Variants of a minibinder against propanediol dehydratase

The target was propanediol dehydratase from Lactobacillaceae.

Target sequence: MAIDNDKPAIFIALPSKLNNKLPDNLEPMVNGIEEEQIPFQTMHVESSDSAVDRAYQAAVASRLSVGISFDDQQIVVHYKNLKPNEPLFVVPIDNPTNIRKIGANAARLVKGVPFKK

Starting binder sequence: HLSEAARRLAREMLALLDKITKRSKDKIVVKMIRGYARAVRGGEVSIEPLEGIKAVLKVIRDGTTDPQLLRYIEEAREVIDELIEELKAAMQ

Predicted structure:
Amino acid sequence: MAIDNDKPAIFIALPSKLNNKLPDNLEPMVNGIEEEQIPFQTMHVESSDSAVDRAYQAAVASRLSVGISFDDQQIVVHYKNLKPNEPLFVVPIDNPTNIRKIGANAARLVKGVPFKK
Amino acid sequence: HLSEAARRLAREMLALLDKITKRSKDKIVVKMIRGYARAVRGGEVSIEPLEGIKAVLKVIRDGTTDPQLLRYIEEAREVIDELIEELKAAMQ
Repeated sequence: MAIDNDKPAIFIALPSKLNNKLPDNLEPMVNGIEEEQIPFQTMHVESSDSAVDRAYQAAVASRLSVGISFDDQQIVVHYKNLKPNEPLFVVPIDNPTNIRKIGANAARLVKGVPFKK
Repeated sequence: HLSEAARRLAREMLALLDKITKRSKDKIVVKMIRGYARAVRGGEVSIEPLEGIKAVLKVIRDGTTDPQLLRYIEEAREVIDELIEELKAAMQ
């Protein structure tokens, strides 16, 4: 069962409309979101070369106002009321601990609690 | 463990954060700032939480046109930057 489109969730915008699967190296990111007990959902936007733009579109579409996207090098976390070209976080895809932390921090933004160290 | 300079900067930051939370209309980000303030009062004065506060202040800045709130945010950023420099100096 897919996540209900009416259900509040952090939205993760995938780089390609034809790919419904989150890359395996980003699984720690969704584990971080789940640890904070916030739902997430993947989504598609028109093809874009910019992870920043995709993350912004995801934030605008999300009822929780938080959007995430990525490219080969980085994860972008965005928030609905930020300027579209100025995301909240841009972090490299380097190791699972940092990737897990950015997912948890996206969820903590939703919860209104301080980010993890 | 904190220097007297760092303690003074932390108190100044907390005073500015209090003013910001009283003027901001975004309840989620106000809750975040209060959580950070509580941690700082409990002794958690380190670089990562301070960077977190600056990230939340960016969200508040972009969501308001209130000129006094914008002034408090700029002042808070300056104090936080000075506090970060003080903490870095203590690490050397």

All structures, and all gains, losses and neutral effects described here, were computational estimates rather than measurements.

1. D26S+G63N was made in the starting design, the first incumbent. Binder loop residue Asp26 had grazed target Tyr79 and Asn81, and binder Gly63 in helix 3 had grazed Asn81. Following these edits, the complex showed impaired predicted binding. No reliable pose emerged, and the two effects could not be separated.

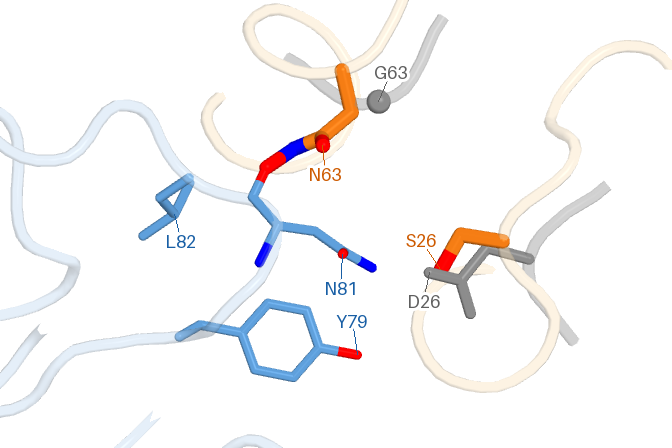
D26S+G63N near target Tyr79, Asn81 and Leu82, with old side chains gray, new ones orange and target residues blue. Only one of the repeated predictions is pictured each time, with dashes for its possible hydrogen bonds; the text follows the consensus of the predictions, so the two can differ.

2. G63Q changed only the binder glycine beside target Asn81. Computationally, this mutant bound less favorably than the incumbent. Its placement was uncertain, but both results at position 63 suggested little room for a side chain.

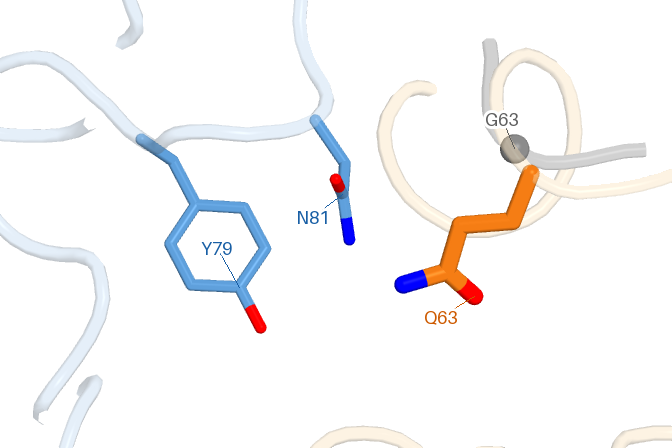
G63Q beside target Tyr79 and Asn81.

3. V29Q replaced a valine in binder helix 2 that had no consistent target contact. Relative to the incumbent, the mutant was predicted to bind better, and it was carried forward. Gln29 brushed target Tyr79 and Leu109, while binder Val59 lost its contact with target Leu82. These small shifts did not explain the gain.

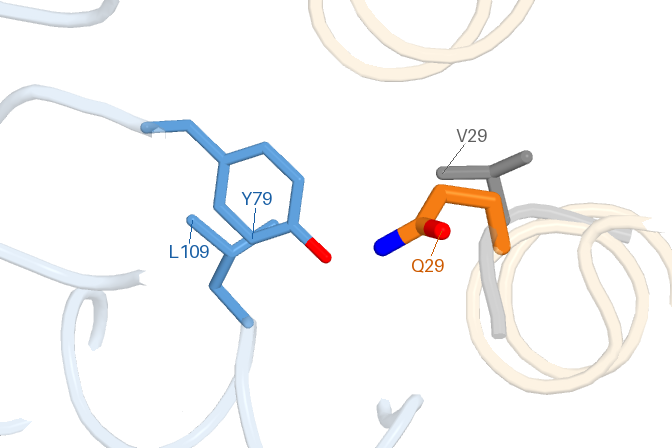
V29Q beside target Tyr79 and Leu109.

4. K58Y replaced a lysine in binder helix 3 that lay against target Leu82 and hydrogen-bonded to the backbone of target Pro87. With K58Y in place, predicted binding was far worse. The binder could not be placed with confidence. A rigid ring probably could not reproduce lysine's flexible reach to the backbone.

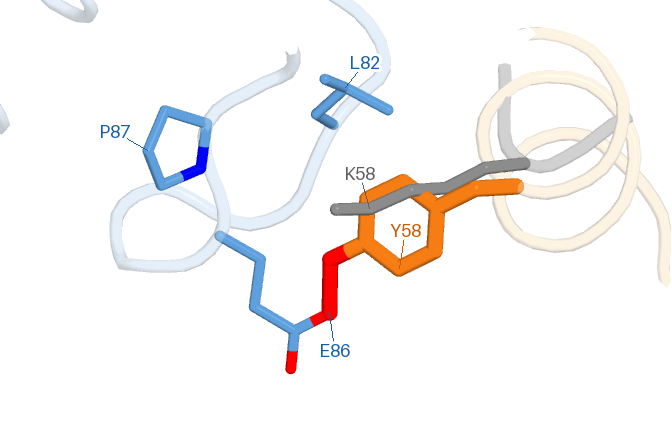
K58Y beside target Leu82, Glu86 and Pro87.

5. M32Q+S46D changed helix 2 and the following loop. Binder Met32 had contacted target Leu109, Gly112, Val113 and Phe115, with a backbone-to-backbone hydrogen bond to Gly112, while binder Ser46 had only just reached target Lys117. The pair greatly improved predicted binding and joined the incumbent. Gln32 kept the Gly112 bond and added one to the Val113 backbone, and Asp46 formed a salt bridge with Lys117. Elsewhere, binder Gln29 gained a hydrogen bond to the backbone of target Leu109, binder Glu48 a salt bridge with target Lys101, and binder Val59 a contact with target Leu88. Better polar pairing probably helped, though neither edit was tested alone.

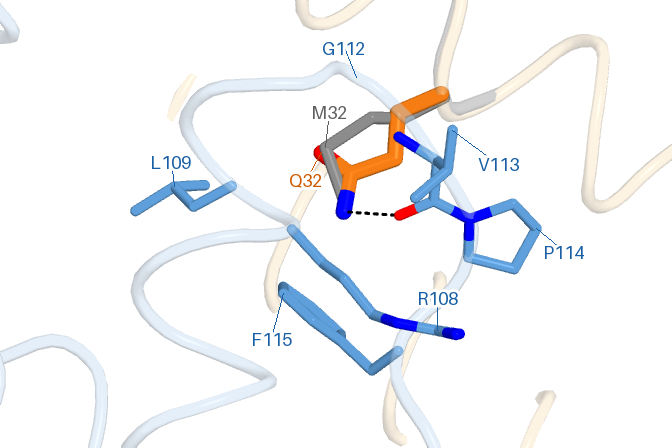
M32Q among target Leu109, Gly112, Val113 and Phe115.

6. V56F enlarged a valine in binder helix 3 that rested on target Phe115. Upon this edit, the complex was predicted to form far less readily. No dependable pose was found. The added ring probably crowded a site that valine already filled.

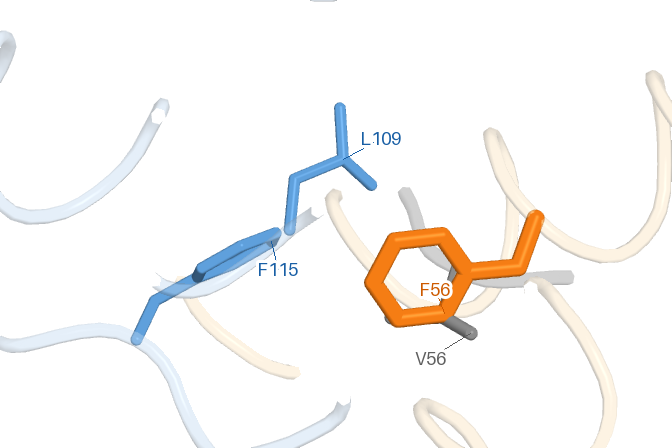
V56F beside target Leu109 and Phe115.

7. D46W replaced the binder loop aspartate that paired with target Lys117. Following this edit, the complex showed severely impaired predicted binding. Trp46 merely skimmed the lysine, suggesting that negative charge served this position better than a large aromatic surface.

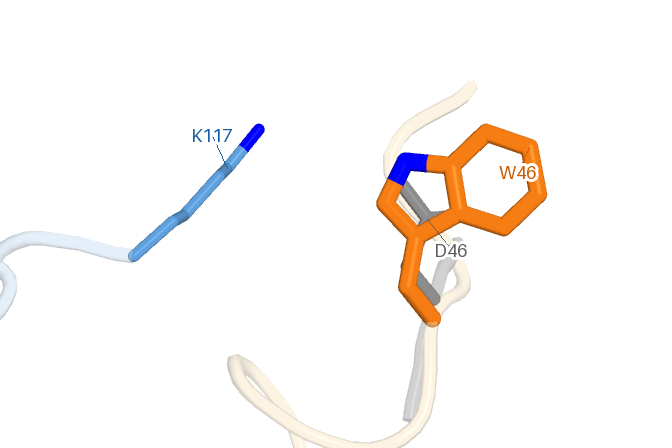
D46W beside target Lys117.

8. K31L+E44K altered two charged binder residues. Lys31 in helix 2 had hydrogen-bonded to the backbone of target Lys111 and touched target Gly112, while Glu44 in the loop had formed a salt bridge with target Lys117. Computationally, the mutant bound far less favorably than the incumbent, and its pose was unresolved. Leucine's side chain cannot donate a hydrogen bond, and Lys44 might have repelled Lys117, so either edit could have been responsible.

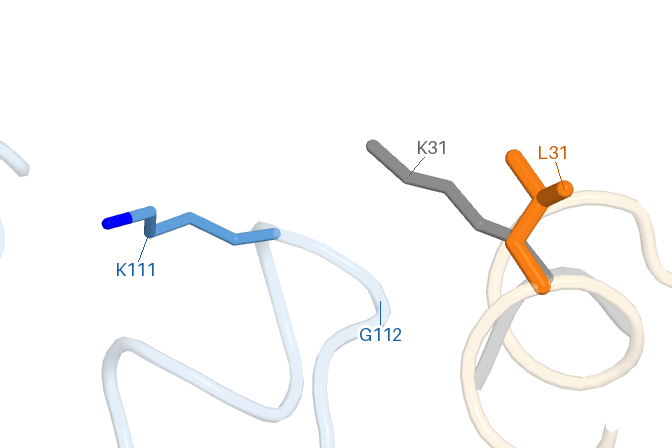
K31L near target Lys111 and Gly112, with the mutant laid onto the earlier design's pose.

9. Y36M replaced a tyrosine in binder helix 2 that lay against target Pro114 and hydrogen-bonded to the backbone of target Phe115. Relative to the incumbent, the mutant was expected to bind far worse. It had no trustworthy pose. Methionine lacks both a ring to stack on proline and a hydroxyl, and both losses may have mattered.

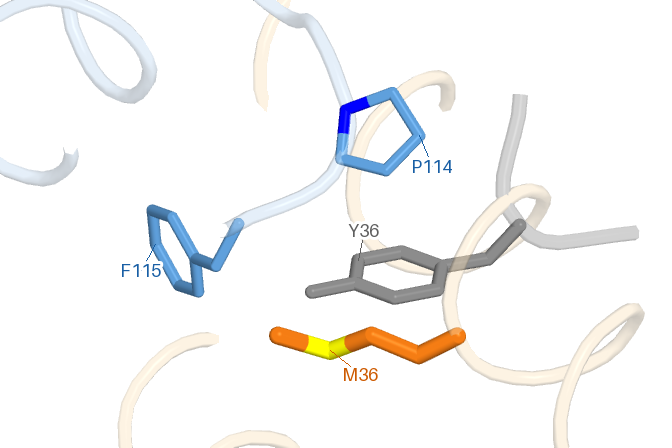
Y36M beside target Pro114 and Phe115.

10. Q32Y replaced the binder glutamine that hydrogen-bonded to target Gly112 and Val113 and touched target Phe115. With tyrosine in place, predicted binding was much poorer. No convincing arrangement emerged, perhaps because the ring was too bulky to sit so close to the target backbone.

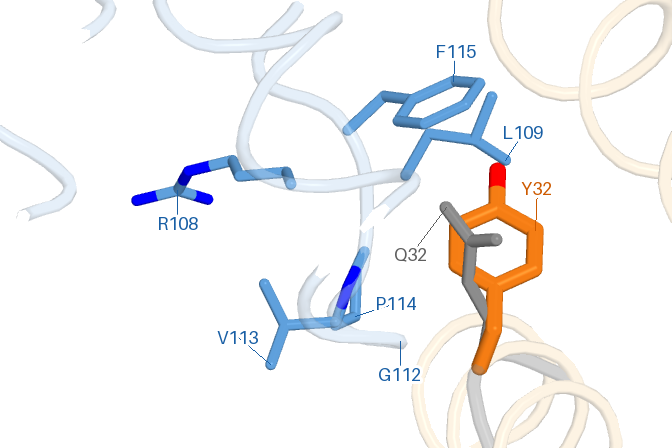
Q32Y among target Leu109, Gly112, Val113 and Phe115.

11. Q32L+K58R changed the same glutamine along with binder Lys58, which had contacted target Leu82, Glu86 and the Pro87 backbone. The pair greatly weakened predicted binding. The binder adopted a different pose, with Leu32 against target Tyr79, Leu88 and Leu109, and Arg58 scarcely reaching target Gly112. Losing the glutamine's polar anchor may have allowed the shift, but arginine could also have contributed.

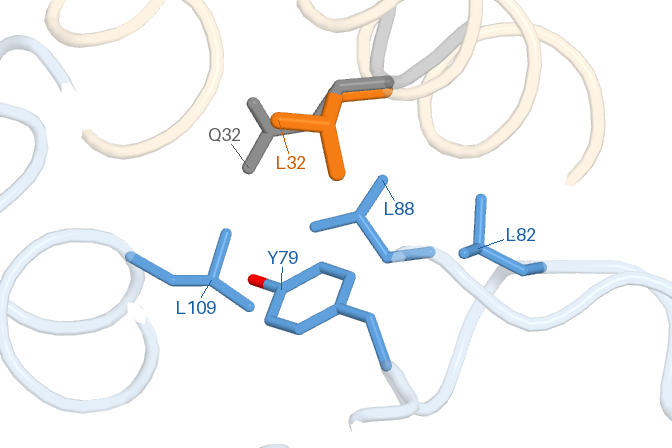
Q32L near target Tyr79, Leu82, Leu88 and Leu109, with the old binder laid onto the new pose.

12. D62S replaced an aspartate in binder helix 3 that touched target Leu82 and lay near the negative charge of target Glu86. Upon this edit, the complex was predicted to form more readily, and the mutant became the incumbent. Ser62 nestled against target Asn81 and Leu82. The small neutral side chain probably relieved repulsion while preserving the fit.

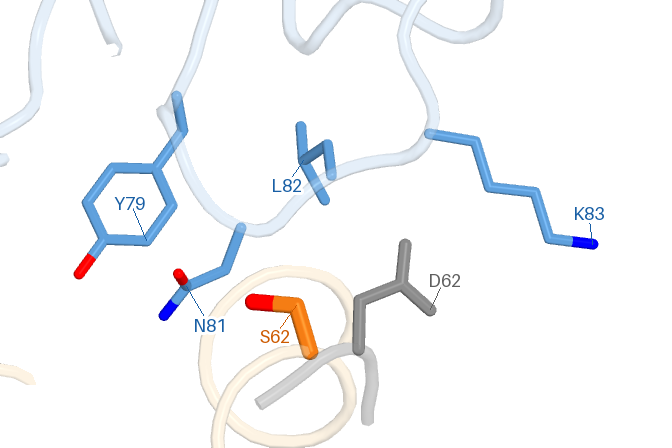
D62S beside target Tyr79, Asn81, Leu82 and Lys83.

13. V59Y replaced a valine in binder helix 3 seated against target Tyr79 and Leu88. Following this edit, the complex showed greatly impaired predicted binding. Its geometry was uncertain, but as at position 56, an aromatic ring probably exceeded the available space.

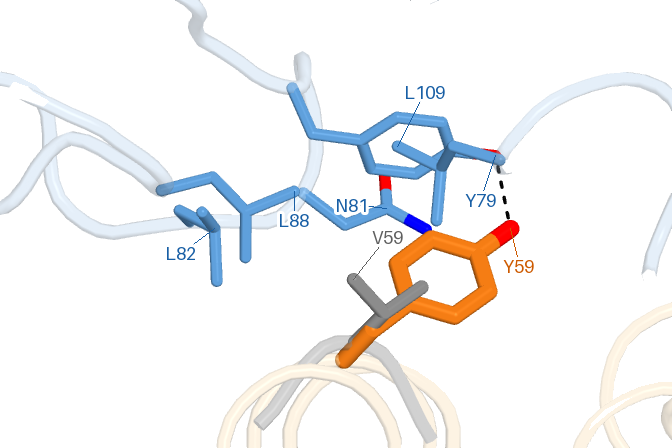
V59Y among target Tyr79, Leu82, Leu88 and Leu109.

14. Y36F removed only the hydroxyl of binder Tyr36, the partner of target Pro114 and the Phe115 backbone. Computationally, the mutant bound less favorably than the incumbent. Phe36 touched both residues but made no hydrogen bond, while binder Ala55 gained a contact with target Leu88. The loss was smaller than with methionine, suggesting that ring and hydroxyl each contributed.

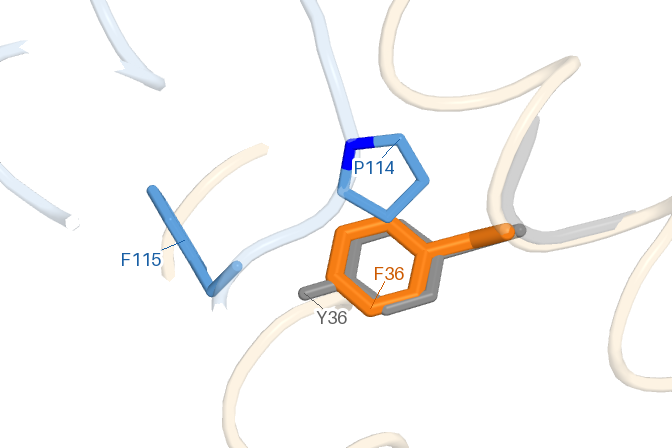
Y36F beside target Pro114 and Phe115.

15. E44M+S62T changed binder Glu44, paired with target Lys117, and binder Ser62, set against target Asn81 and Leu82. With both edits in place, the binder was expected to bind far worse. Met44 made no lasting contact, whereas Thr62 kept serine's partners and binder Ala55 gained target Leu88. The missing salt bridge was the likelier cause, although it was not isolated.

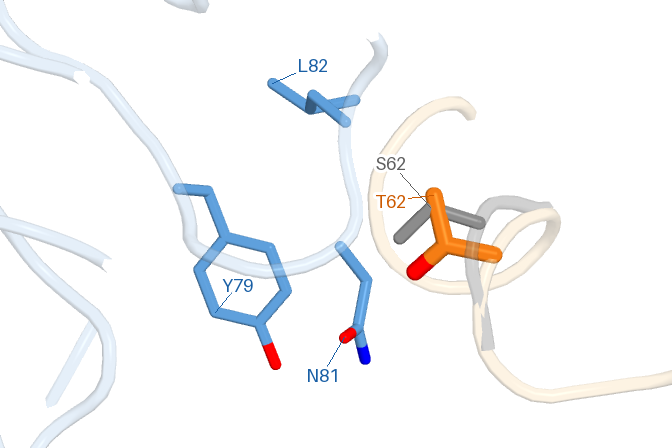
S62T beside target Tyr79, Asn81 and Leu82.

16. Q32T+Y36I changed two binder residues that gripped the target loop from Gly112 to Phe115. The pair sharply weakened predicted binding. Thr32 still hydrogen-bonded to the Gly112 and Val113 backbones but no longer reached Phe115, and Ile36 retained only Pro114. Binder Ser62 also lost target Leu82. The shorter, branched side chains probably covered the loop less well.

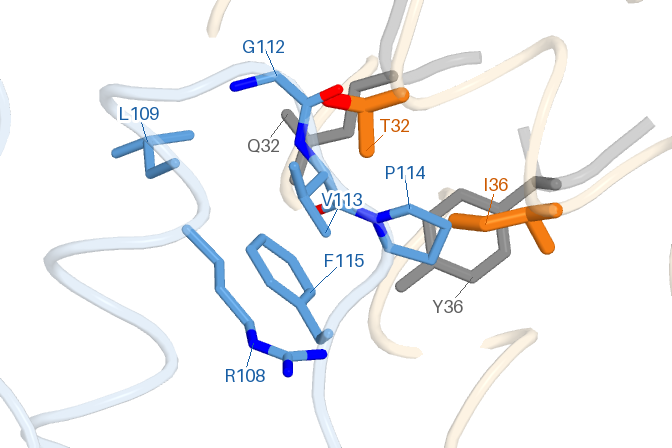
Q32T+Y36I along target Gly112, Val113, Pro114 and Phe115.

17. Y36W+G52Y enlarged binder Tyr36, which engaged target Pro114 and Phe115, and binder Gly52 in helix 3, which lightly touched Phe115. Upon these edits, the complex was predicted to form less readily. Trp36 contacted Pro114 and Phe115 without the hydrogen bond. Tyr52 lay against target Phe89 and Phe115 and hydrogen-bonded to target Asn105 and the Lys116 backbone. Binder Gln32 and Glu44 also gained contacts, but binder Asp46 lost its salt bridge with target Lys117. The additions apparently failed to offset the losses.

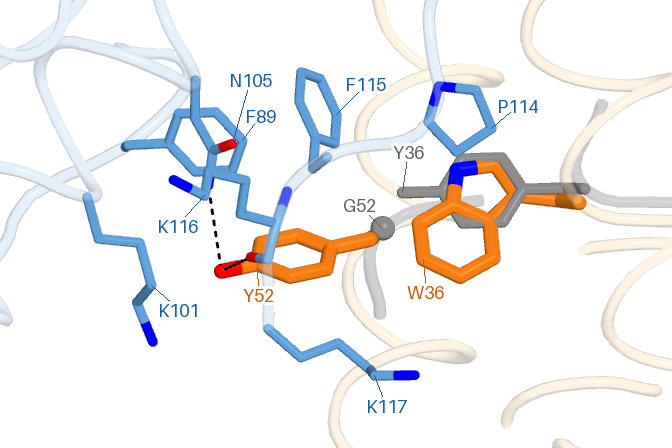
Y36W+G52Y among target Phe89, Asn105, Pro114, Phe115 and Lys116.

18. E44D+G52Q shortened the binder glutamate paired with target Lys117 and replaced the binder glycine near target Phe115. Following these edits, predicted binding was about unchanged, and the incumbent was retained. Asp44 kept the salt bridge, while Gln52 touched Phe115 and hydrogen-bonded to the backbone of target Lys116. Binder Asp46 lost its own bridge, so gains and losses may have cancelled.

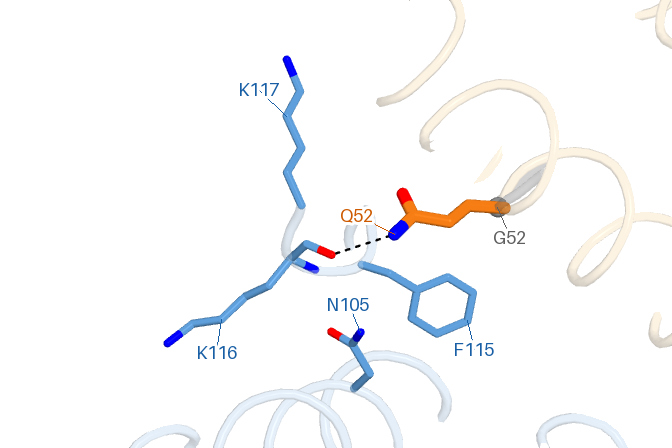
G52Q near target Asn105, Phe115, Lys116 and Lys117.

The best design carried V29Q+M32Q+S46D+D62S. It was predicted to bind far better than the start, with a confidently modelled interface.

Final binder sequence: HLSEAARRLAREMLALLDKITKRSKDKIQVKQIRGYARAVRGGEVDIEPLEGIKAVLKVIRSGTTDPQLLRYIEEAREVIDELIEELKAAMQ

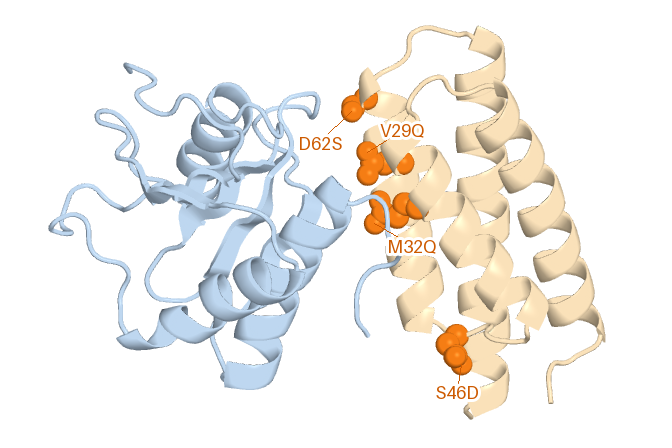
The final complex, with the target pale blue, the binder pale orange and side chains that differ from the start as orange spheres.

The predictions favored a binder whose helix 2 hydrogen-bonded to the target backbone from Leu109 to Phe115, using glutamines at positions 29 and 32, lysine at 31 and tyrosine, with both ring and hydroxyl, at 36. They also favored acidic binder residues at 44, 46 and 48, facing target Lys117 and Lys101. In binder helix 3, compact hydrophobic residues at 55, 56 and 59 met target Phe89, Phe115, Tyr79 and Leu88, lysine at 58 reached the target Pro87 backbone, and a small neutral residue suited 62. The changes to avoid, by these predictions, were aromatic rings at binder positions 32, 46, 56, 58 and 59, negative charge near target Glu86, and probably loss of the acid at 44 or added bulk at 63.